Q: The target is a bacterial RelE/ParE family toxin from a type II toxin-antitoxin system, and the binder is a 91-residue minibinder.

Target sequence: MTRKVVATPLFARRLQEFLDDYAELGAVRFVERLHTAYREMLANITRFEEIAPARRRTVAGKEITVREYVLNAGARDFLVLYWEPPDPQEPILLLNIRIGGQNRFRWKTENKHAGE

Starting design: DKALEKHIKLYEELFEALYEYFEFYIEKAKKEGKEKEAEKLKEESKKEIERAKKLAEKYKKKEGIPGWGKLAKGVVEILEKFIKEAKKLLN

Structure prediction before any mutation:
């Protein structure tokens, strides 16, 4: 029933680097929110087909349709690029993660709770 | 501390997702007739990762989150290497 989610080395490396950066900044409670959002993302993309908007990307010289999930960790949004194969027996593949656009209102609202 | 524990859990969940990506290629290599080489590679990866985890346990009291970050970088690099090796079996 639960569809498997796996991560590429690129996704893993970038998430690991973000975690290290926030640890160096002392933003440990932000990492807690990030973890919660990450688990929520996993639940959402495995539970609902096509939950995130589609985007075209070139992978290995071939243009494919992937999906971009907004991972809202409170003071910061991340953008997770993933591929949802048509065959539901195949795992969902987390391809990449990057920092999303600025979230000025959330950043101001969350300053009390986030360590910078 | 609960915040440190959550940080470590996210690393662990990330490692699991990355290792399952590696296992995907291992299983594909087995189905394509490379079973002995795939099993050898899988066993070697387990040994390298277990050694890295034991080292991290020795240093977690001493170094905290920065020590876990160094371990996490090392584990990702180990798995990336083994994923490349597993992909070679499919050529």
């Amino acid at each position: 029933m639960t569809r498997k989610v796996v991560a590429t080395p690129l996704f893993a490396r970038r998430l690991q680097e973000f975690l290290d950066d926030y640890a160096e900044l002392g933003a440990v409670r932000f990492v807690e929110r990030l973890h919660t959002a990450y688990r929520e993302m996993l639940a959402n993309i495995t539970r609902f087909e096509e939950i995130a908007p589609a985007r075209r990307r070139t992978v290995a010289g071939k243009e494919i349709t992937v999906r971009e999930y907004v991972l809202n960790a409170g003071a910061r949004d991340f953008l997770v690029l993933y591929w949802e194969p048509p065959d539901p027996q195949e795992p969902i593949l987390l391809l990449n993660i990057r920092i999303g656009g600025q979230n000025r209102f959330r950043w101001k609202t969350e300053n009390k709770h986030a360590g910078e | 501390d609960k915040a440190l524990e959550k940080h470590i859990k996210l690393y662990e969940e990330l490692f699991e997702a990355l290792y399952e990506y590696f296992e995907f290629y291992i299983e594909k290599a087995k189905k394509e007739g490379k079973e002995k080489e795939a099993e050898k590679l899988k066993e070697e990866s387990k040994k390298e990762i277990e050694r890295a985890k034991k080292l991290a346990e020795k240093y977690k009291k001493k170094e905290g989150i920065p020590g876990w970050g160094k371990l996490a970088k090392g584990v990702v690099e180990i798995l990336e290497k083994f994923i490349k090796e597993a992909k070679k079996l499919l050529n």

How does this design sit on the toxin?

A: Every structure and outcome here is computed, and none is a binding measurement. The binder's first helix makes most of the contacts. Its Leu10 and Leu14 rest against a largely hydrophobic, helical surface of the target, while its Ala17 and Tyr21 lie along the target strand containing Val6 and Ala7. From the third helix, binder Val76, Glu80 and Ile83 cover the area around target Pro9, Ala12 and Arg13.

Q: Would L14I, in the binder's first helix, disrupt binding?

A: No, predicted binding looks undisturbed. Binder Leu14 lies against target Phe11, Ala12, Leu15 and Gln16, whereas isoleucine reaches only Ala12 and Leu15. An aliphatic side chain of the same size apparently suffices, but with no gain, the starting design remains the current lead.

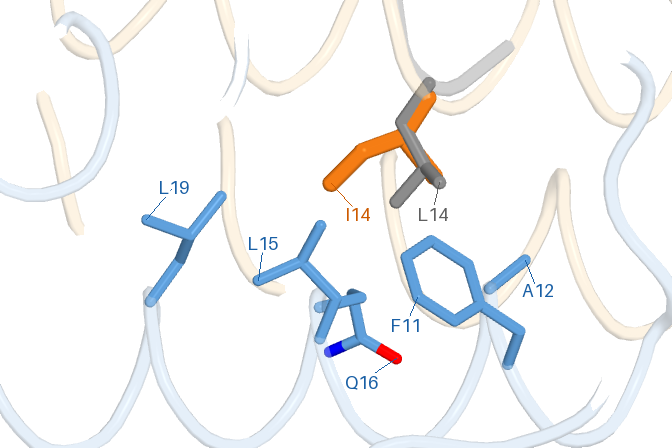
L14I beside target Phe11, Ala12, Leu15 and Gln16, with the old side chain gray, the new one orange and target residues blue. Only one of the repeated predictions is pictured each time, with dashes for its possible hydrogen bonds; some don't hold up in repeat predictions, and the text doesn't count them.

Q: Is L14F tolerated without loss of affinity?

A: No, predicted affinity falls sharply, and the binder can no longer be placed reliably on the target. Since leucine and isoleucine both fit, the aromatic ring is probably too bulky for this spot.

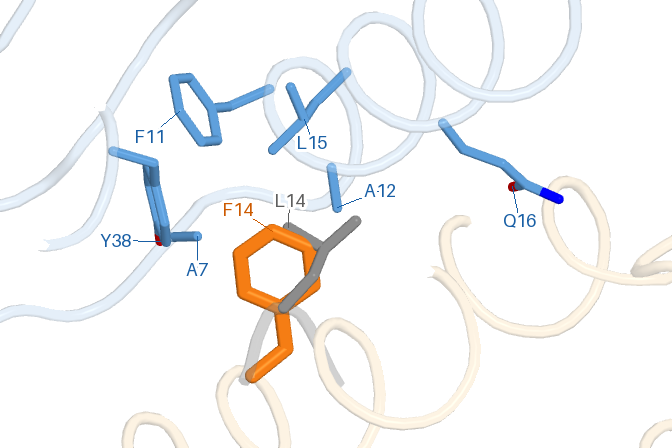
L14F near target Phe11, Ala12, Leu15 and Gln16.

Q: Does G69H make this a weaker binder?

A: Yes, it is predicted to be weaker. Gly69, in the binder's third helix, only grazes target Gln16 and Asp20. With histidine the binding arrangement becomes uncertain, perhaps because there is little room for a side chain.

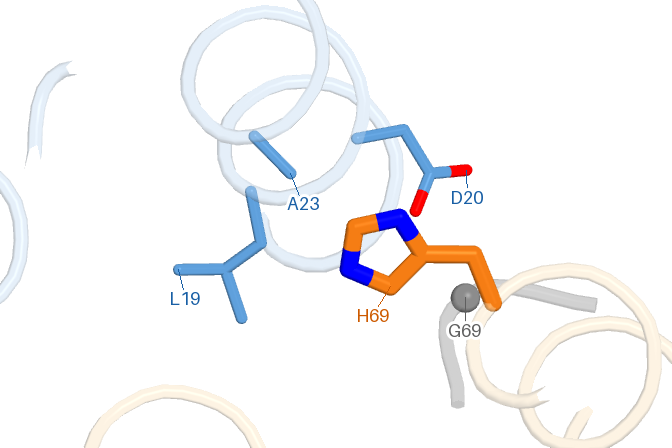
G69H near target Leu19, Asp20 and Ala23.

Q: Which label fits A17E: beneficial, detrimental or neutral?

A: Detrimental, and strongly so in the prediction. Binder Ala17 touches target Val6 and forms a backbone-to-backbone hydrogen bond with target Ala7. The glutamate design has no dependable placement, and a long, charged side chain plausibly prevents such a close approach.

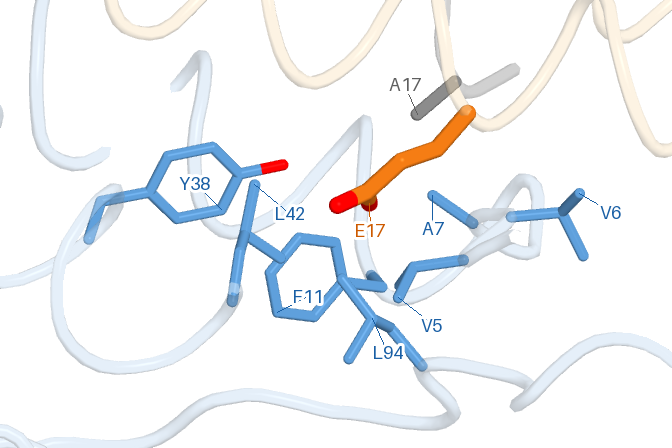
A17E laid onto the earlier design's pose, near target Val5, Val6, Ala7 and Phe11.

Q: Would E80K disrupt binding?

A: Yes, modelled binding is badly disrupted. Binder Glu80 rests on target Pro9 and forms a salt bridge with target Arg13. Lysine would put a positive charge beside that arginine, a likely cause, although its own contacts cannot be read with confidence.

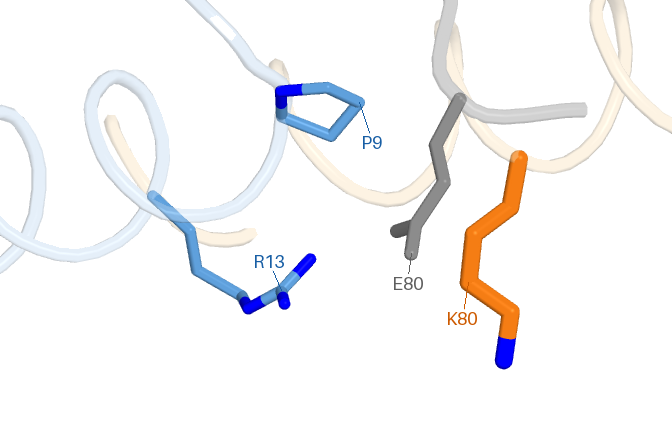
E80K laid onto the earlier design's pose, beside target Pro9 and Arg13.

Q: Is K73Y tolerated?

A: No, some affinity is predicted to be lost. Binder Lys73 only brushes target Gln16, yet tyrosine leaves the complex poorly defined. So slight an original contact does not explain the loss.

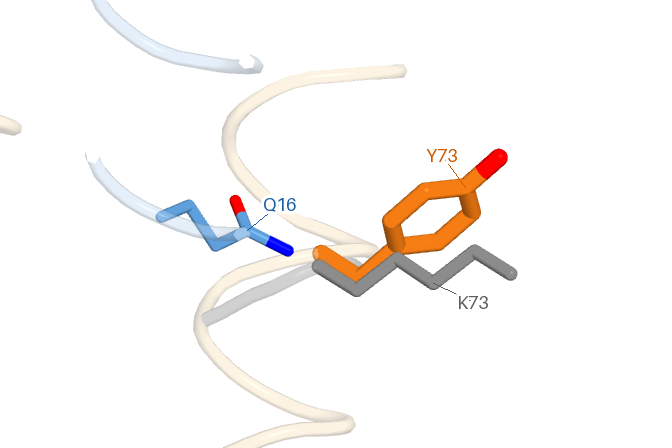
K73Y beside target Gln16.

Q: Does G69E weaken the binder?

A: Yes, it is expected to be much weaker, with no clear bound position. Histidine and glutamate both do worse than glycine, which suggests crowding. Glutamate may also be repelled by target Asp20, which would account for the larger drop.

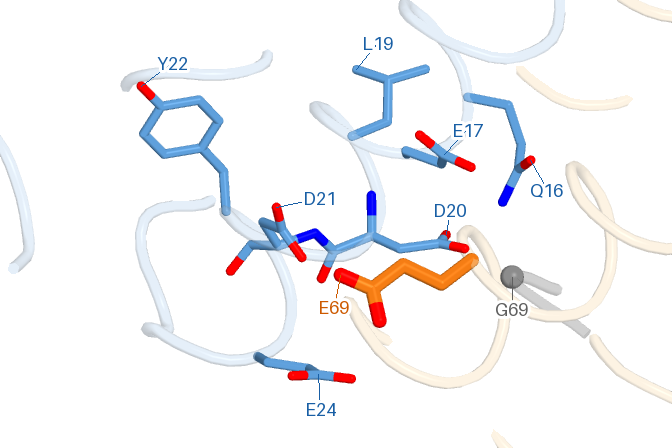
G69E laid onto the earlier design's pose, near target Gln16, Asp20 and Glu24.

Q: Is E80Q beneficial, detrimental or neutral?

A: Strongly detrimental to computed binding, and the binder's placement is again uncertain. Glutamine keeps roughly the shape of glutamate but lacks its charge. Taken with the lysine result, this suggests the current lead depends on the salt bridge to target Arg13.

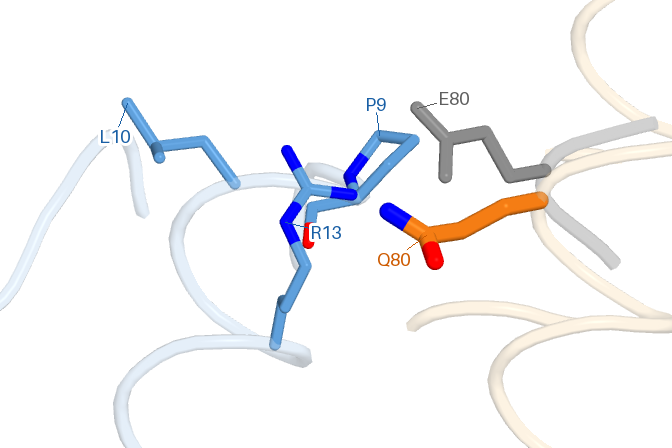
E80Q laid onto the earlier design's pose, near target Pro9, Leu10 and Arg13.

Q: Would L10S disrupt binding?

A: Yes, the predicted disruption is severe. Binder Leu10 nestles among target Leu19, Leu34, His35 and Tyr38. Serine yields no trustworthy complex, probably because it is too small and polar to cover that hydrophobic patch.

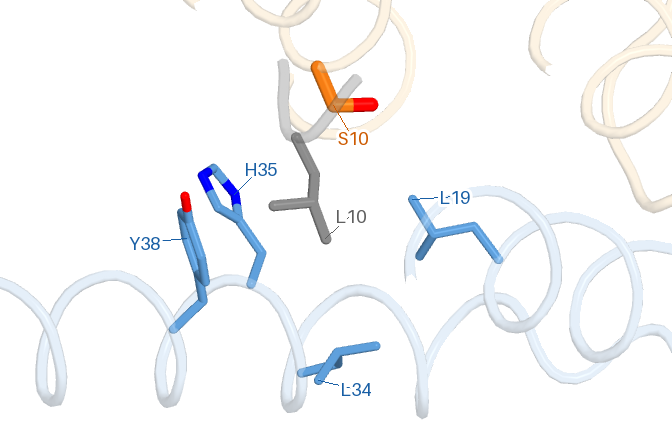
L10S laid onto the earlier design's pose, among target Leu19, Leu34, His35 and Tyr38.

Q: Can the binder take A72L without losing affinity?

A: No, modelled affinity drops. Ala72, in the binder's third helix, makes only glancing contact with target Gln16. Leucine may be too large there, but the resulting structure is too uncertain to show it.

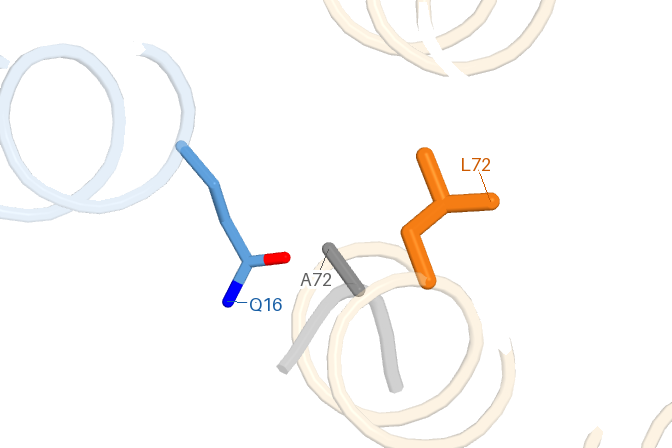
A72L beside target Gln16.

Q: Does K73L make it a weaker binder?

A: Yes, far weaker in the prediction, with no settled binding arrangement. Both leucine and tyrosine remove a flexible, charged side chain near target Gln16. The position may prefer that character, though the contacts offer no clear reason. The starting design is still the current lead.

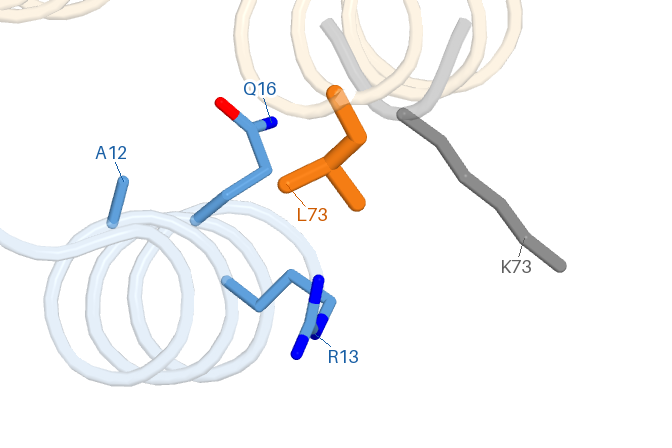
K73L near target Ala12, Arg13 and Gln16.

Q: How would you label L10F: beneficial, detrimental or neutral?

A: Beneficial, with a large predicted gain. Binder Phe10 keeps leucine's contacts with target Leu19, Leu34, His35 and Tyr38, and also reaches Leu15. The trend from serine to leucine to phenylalanine suggests this patch rewards fuller hydrophobic packing.

Elsewhere, binder Lys6 gains a salt bridge to target Glu32, binder Tyr11 gains a hydrogen bond to the backbone of target Asp20, and binder Val76 shifts from target Ala12 to Gln16. This design becomes the current lead.

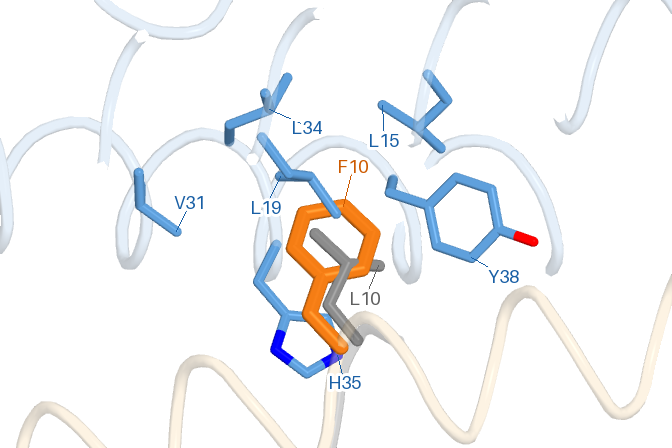
L10F among target Leu15, Leu19, Leu34, His35 and Tyr38.

Q: Would adding L18N disrupt binding?

A: No, it greatly enhances predicted binding. Binder Leu18 lies against target Pro9 and Ala12. Asparagine gives up Pro9, keeps Ala12 and forms a hydrogen bond to the backbone of target Ala7. Its short amide seems well suited to a polar backbone group on that strand.

Binder Phe15 also meets target Gln16, and binder Phe22 and Glu48 meet target Pro9. Binder Tyr11, Glu20 and Ile65 lose their packing against target Gln16, Val6 and Ala23, respectively. The current lead is now L10F/L18N.

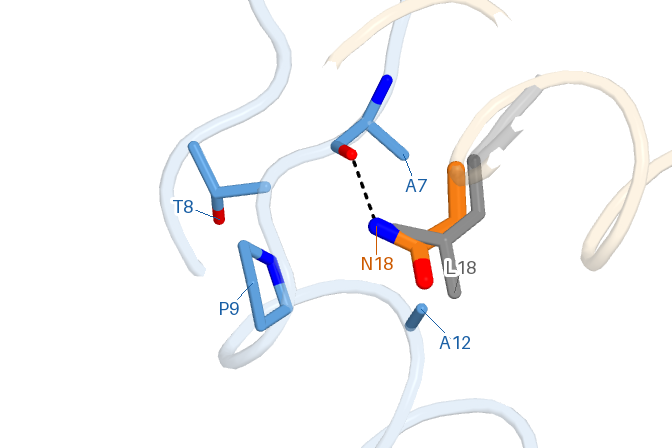
L18N beside target Ala7, Thr8, Pro9 and Ala12.

Q: Is N18E tolerated at that same position?

A: No, much of the expected affinity is lost. Glutamate still touches target Ala12, but the hydrogen bond to target Ala7 disappears. Among other shifts, binder Ala17 leaves target Val6 and binder Tyr11 loses its bond to the backbone of target Asp20. Neither a leucine nor a charged glutamate side chain can donate a hydrogen bond, which may be why asparagine beats both. Asn18 stays in the binder.

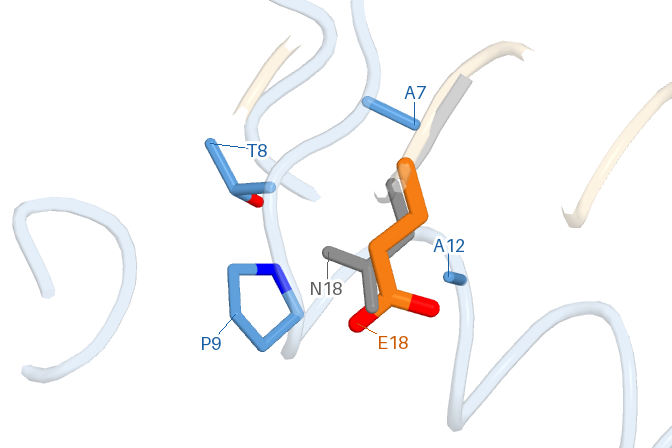
N18E beside target Ala7, Thr8, Pro9 and Ala12.

Q: Does L55F, in the binder's second helix, weaken binding?

A: No, computed binding is about the same. Phenylalanine keeps leucine's contact with target Gln16 and adds Asp20, while binder Tyr59 stops packing against that aspartate. One contact may simply replace the other, and the swap is not kept.

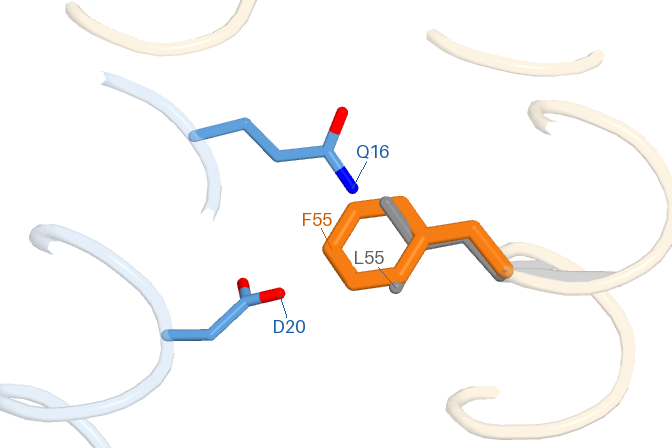
L55F beside target Gln16 and Asp20.

Q: Beneficial, detrimental or neutral for Y21Q?

A: Neutral, as modelled. Glutamine retains tyrosine's contacts with target Val6, Ala7 and Thr8 but loses Pro9 and Leu93. Changes elsewhere may balance out: for example, binder Arg51 gains a hydrogen bond to target Gln16, while binder Lys6 loses its salt bridge to target Glu32. The current lead stands.

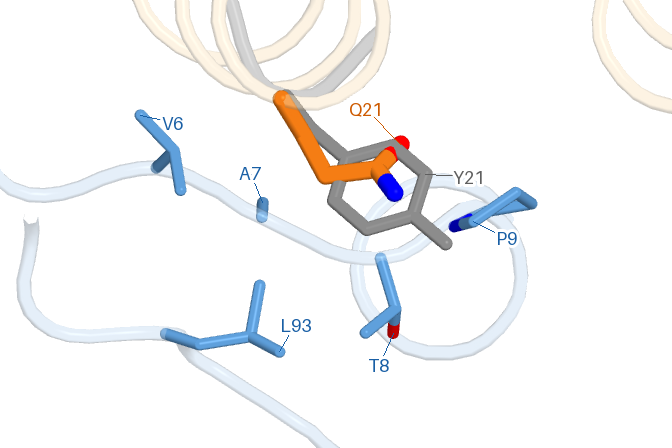
Y21Q near target Val6, Ala7, Thr8, Pro9 and Leu93.

Q: Would F24V disrupt binding?

A: No, binding looks undisturbed in the prediction. Binder Phe24 leans on target loop residues Glu90 and Pro91, and valine reaches only Pro91. Binder Glu20 loses a salt bridge to target Lys4, while binder Arg51 moves away from the like charge of target Arg13 and hydrogen bonds to target Gln16. These effects may offset one another, and the swap is not carried forward.

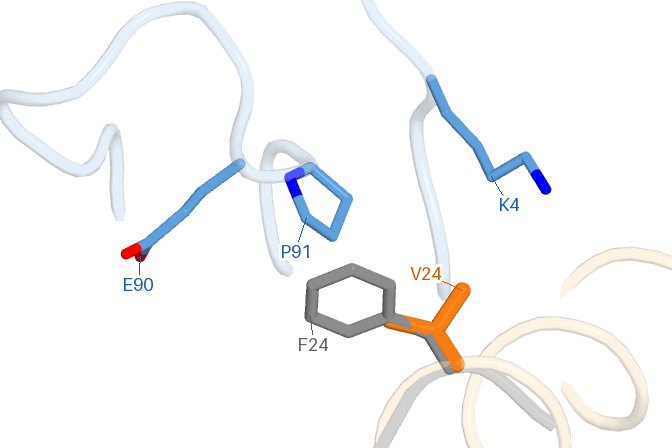
F24V near target Lys4, Glu90 and Pro91.

Q: Is E13K tolerated without loss of affinity?

A: Yes, predicted affinity is essentially unchanged. Binder Glu13 touches and hydrogen bonds to target His35, and forms a salt bridge with target Arg39. Lysine loses all of this and brings a positive charge near the arginine, so the contacts do not explain the tolerance. The current lead keeps glutamate.

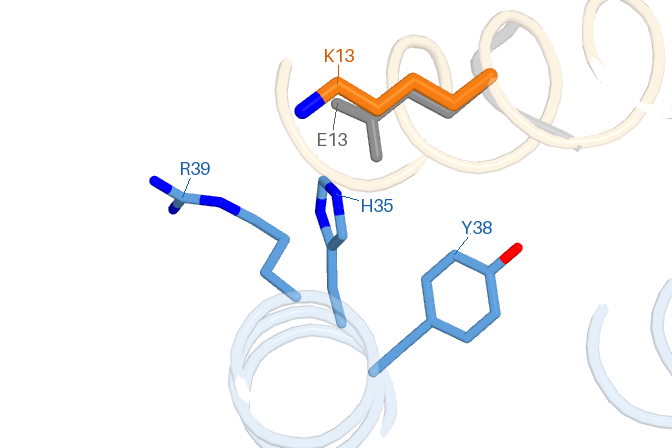
E13K near target His35, Tyr38 and Arg39.

Q: Which design ranks highest overall?

A: L10F/L18N, which is predicted to bind far better than the start and has a confidently modelled interface.

Its sequence: DKALEKHIKFYEELFEANYEYFEFYIEKAKKEGKEKEAEKLKEESKKEIERAKKLAEKYKKKEGIPGWGKLAKGVVEILEKFIKEAKKLLN

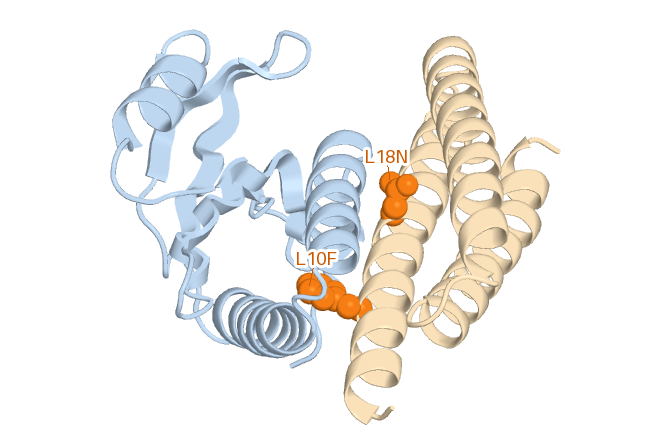
The whole final complex, with the target pale blue, the binder pale orange and the L10F/L18N side chains as orange spheres.

Q: What does this target want from a binder?

A: The predictions favor an interface carried by the binder's first helix. Position 10 does best with phenylalanine against target Leu15, Leu19, Leu34, His35 and Tyr38, and position 14 with leucine or isoleucine. Along the target strand, they favor a small alanine at binder position 17 and asparagine at 18, both hydrogen bonded to the backbone of target Ala7. They disfavor serine at binder position 10, phenylalanine at 14 and glutamate at 17 or 18, while positions 13, 21, 24 and 55 each tolerate the swap tried.

In the starting design, the predictions also favor a negative charge at binder position 80, opposite target Arg13, and disfavor enlarging binder Gly69 or Ala72 or replacing Lys73 with leucine or tyrosine. That advice may not transfer fully to the best design, where the second helix meets the target and binder Glu80 is no longer among the contacts.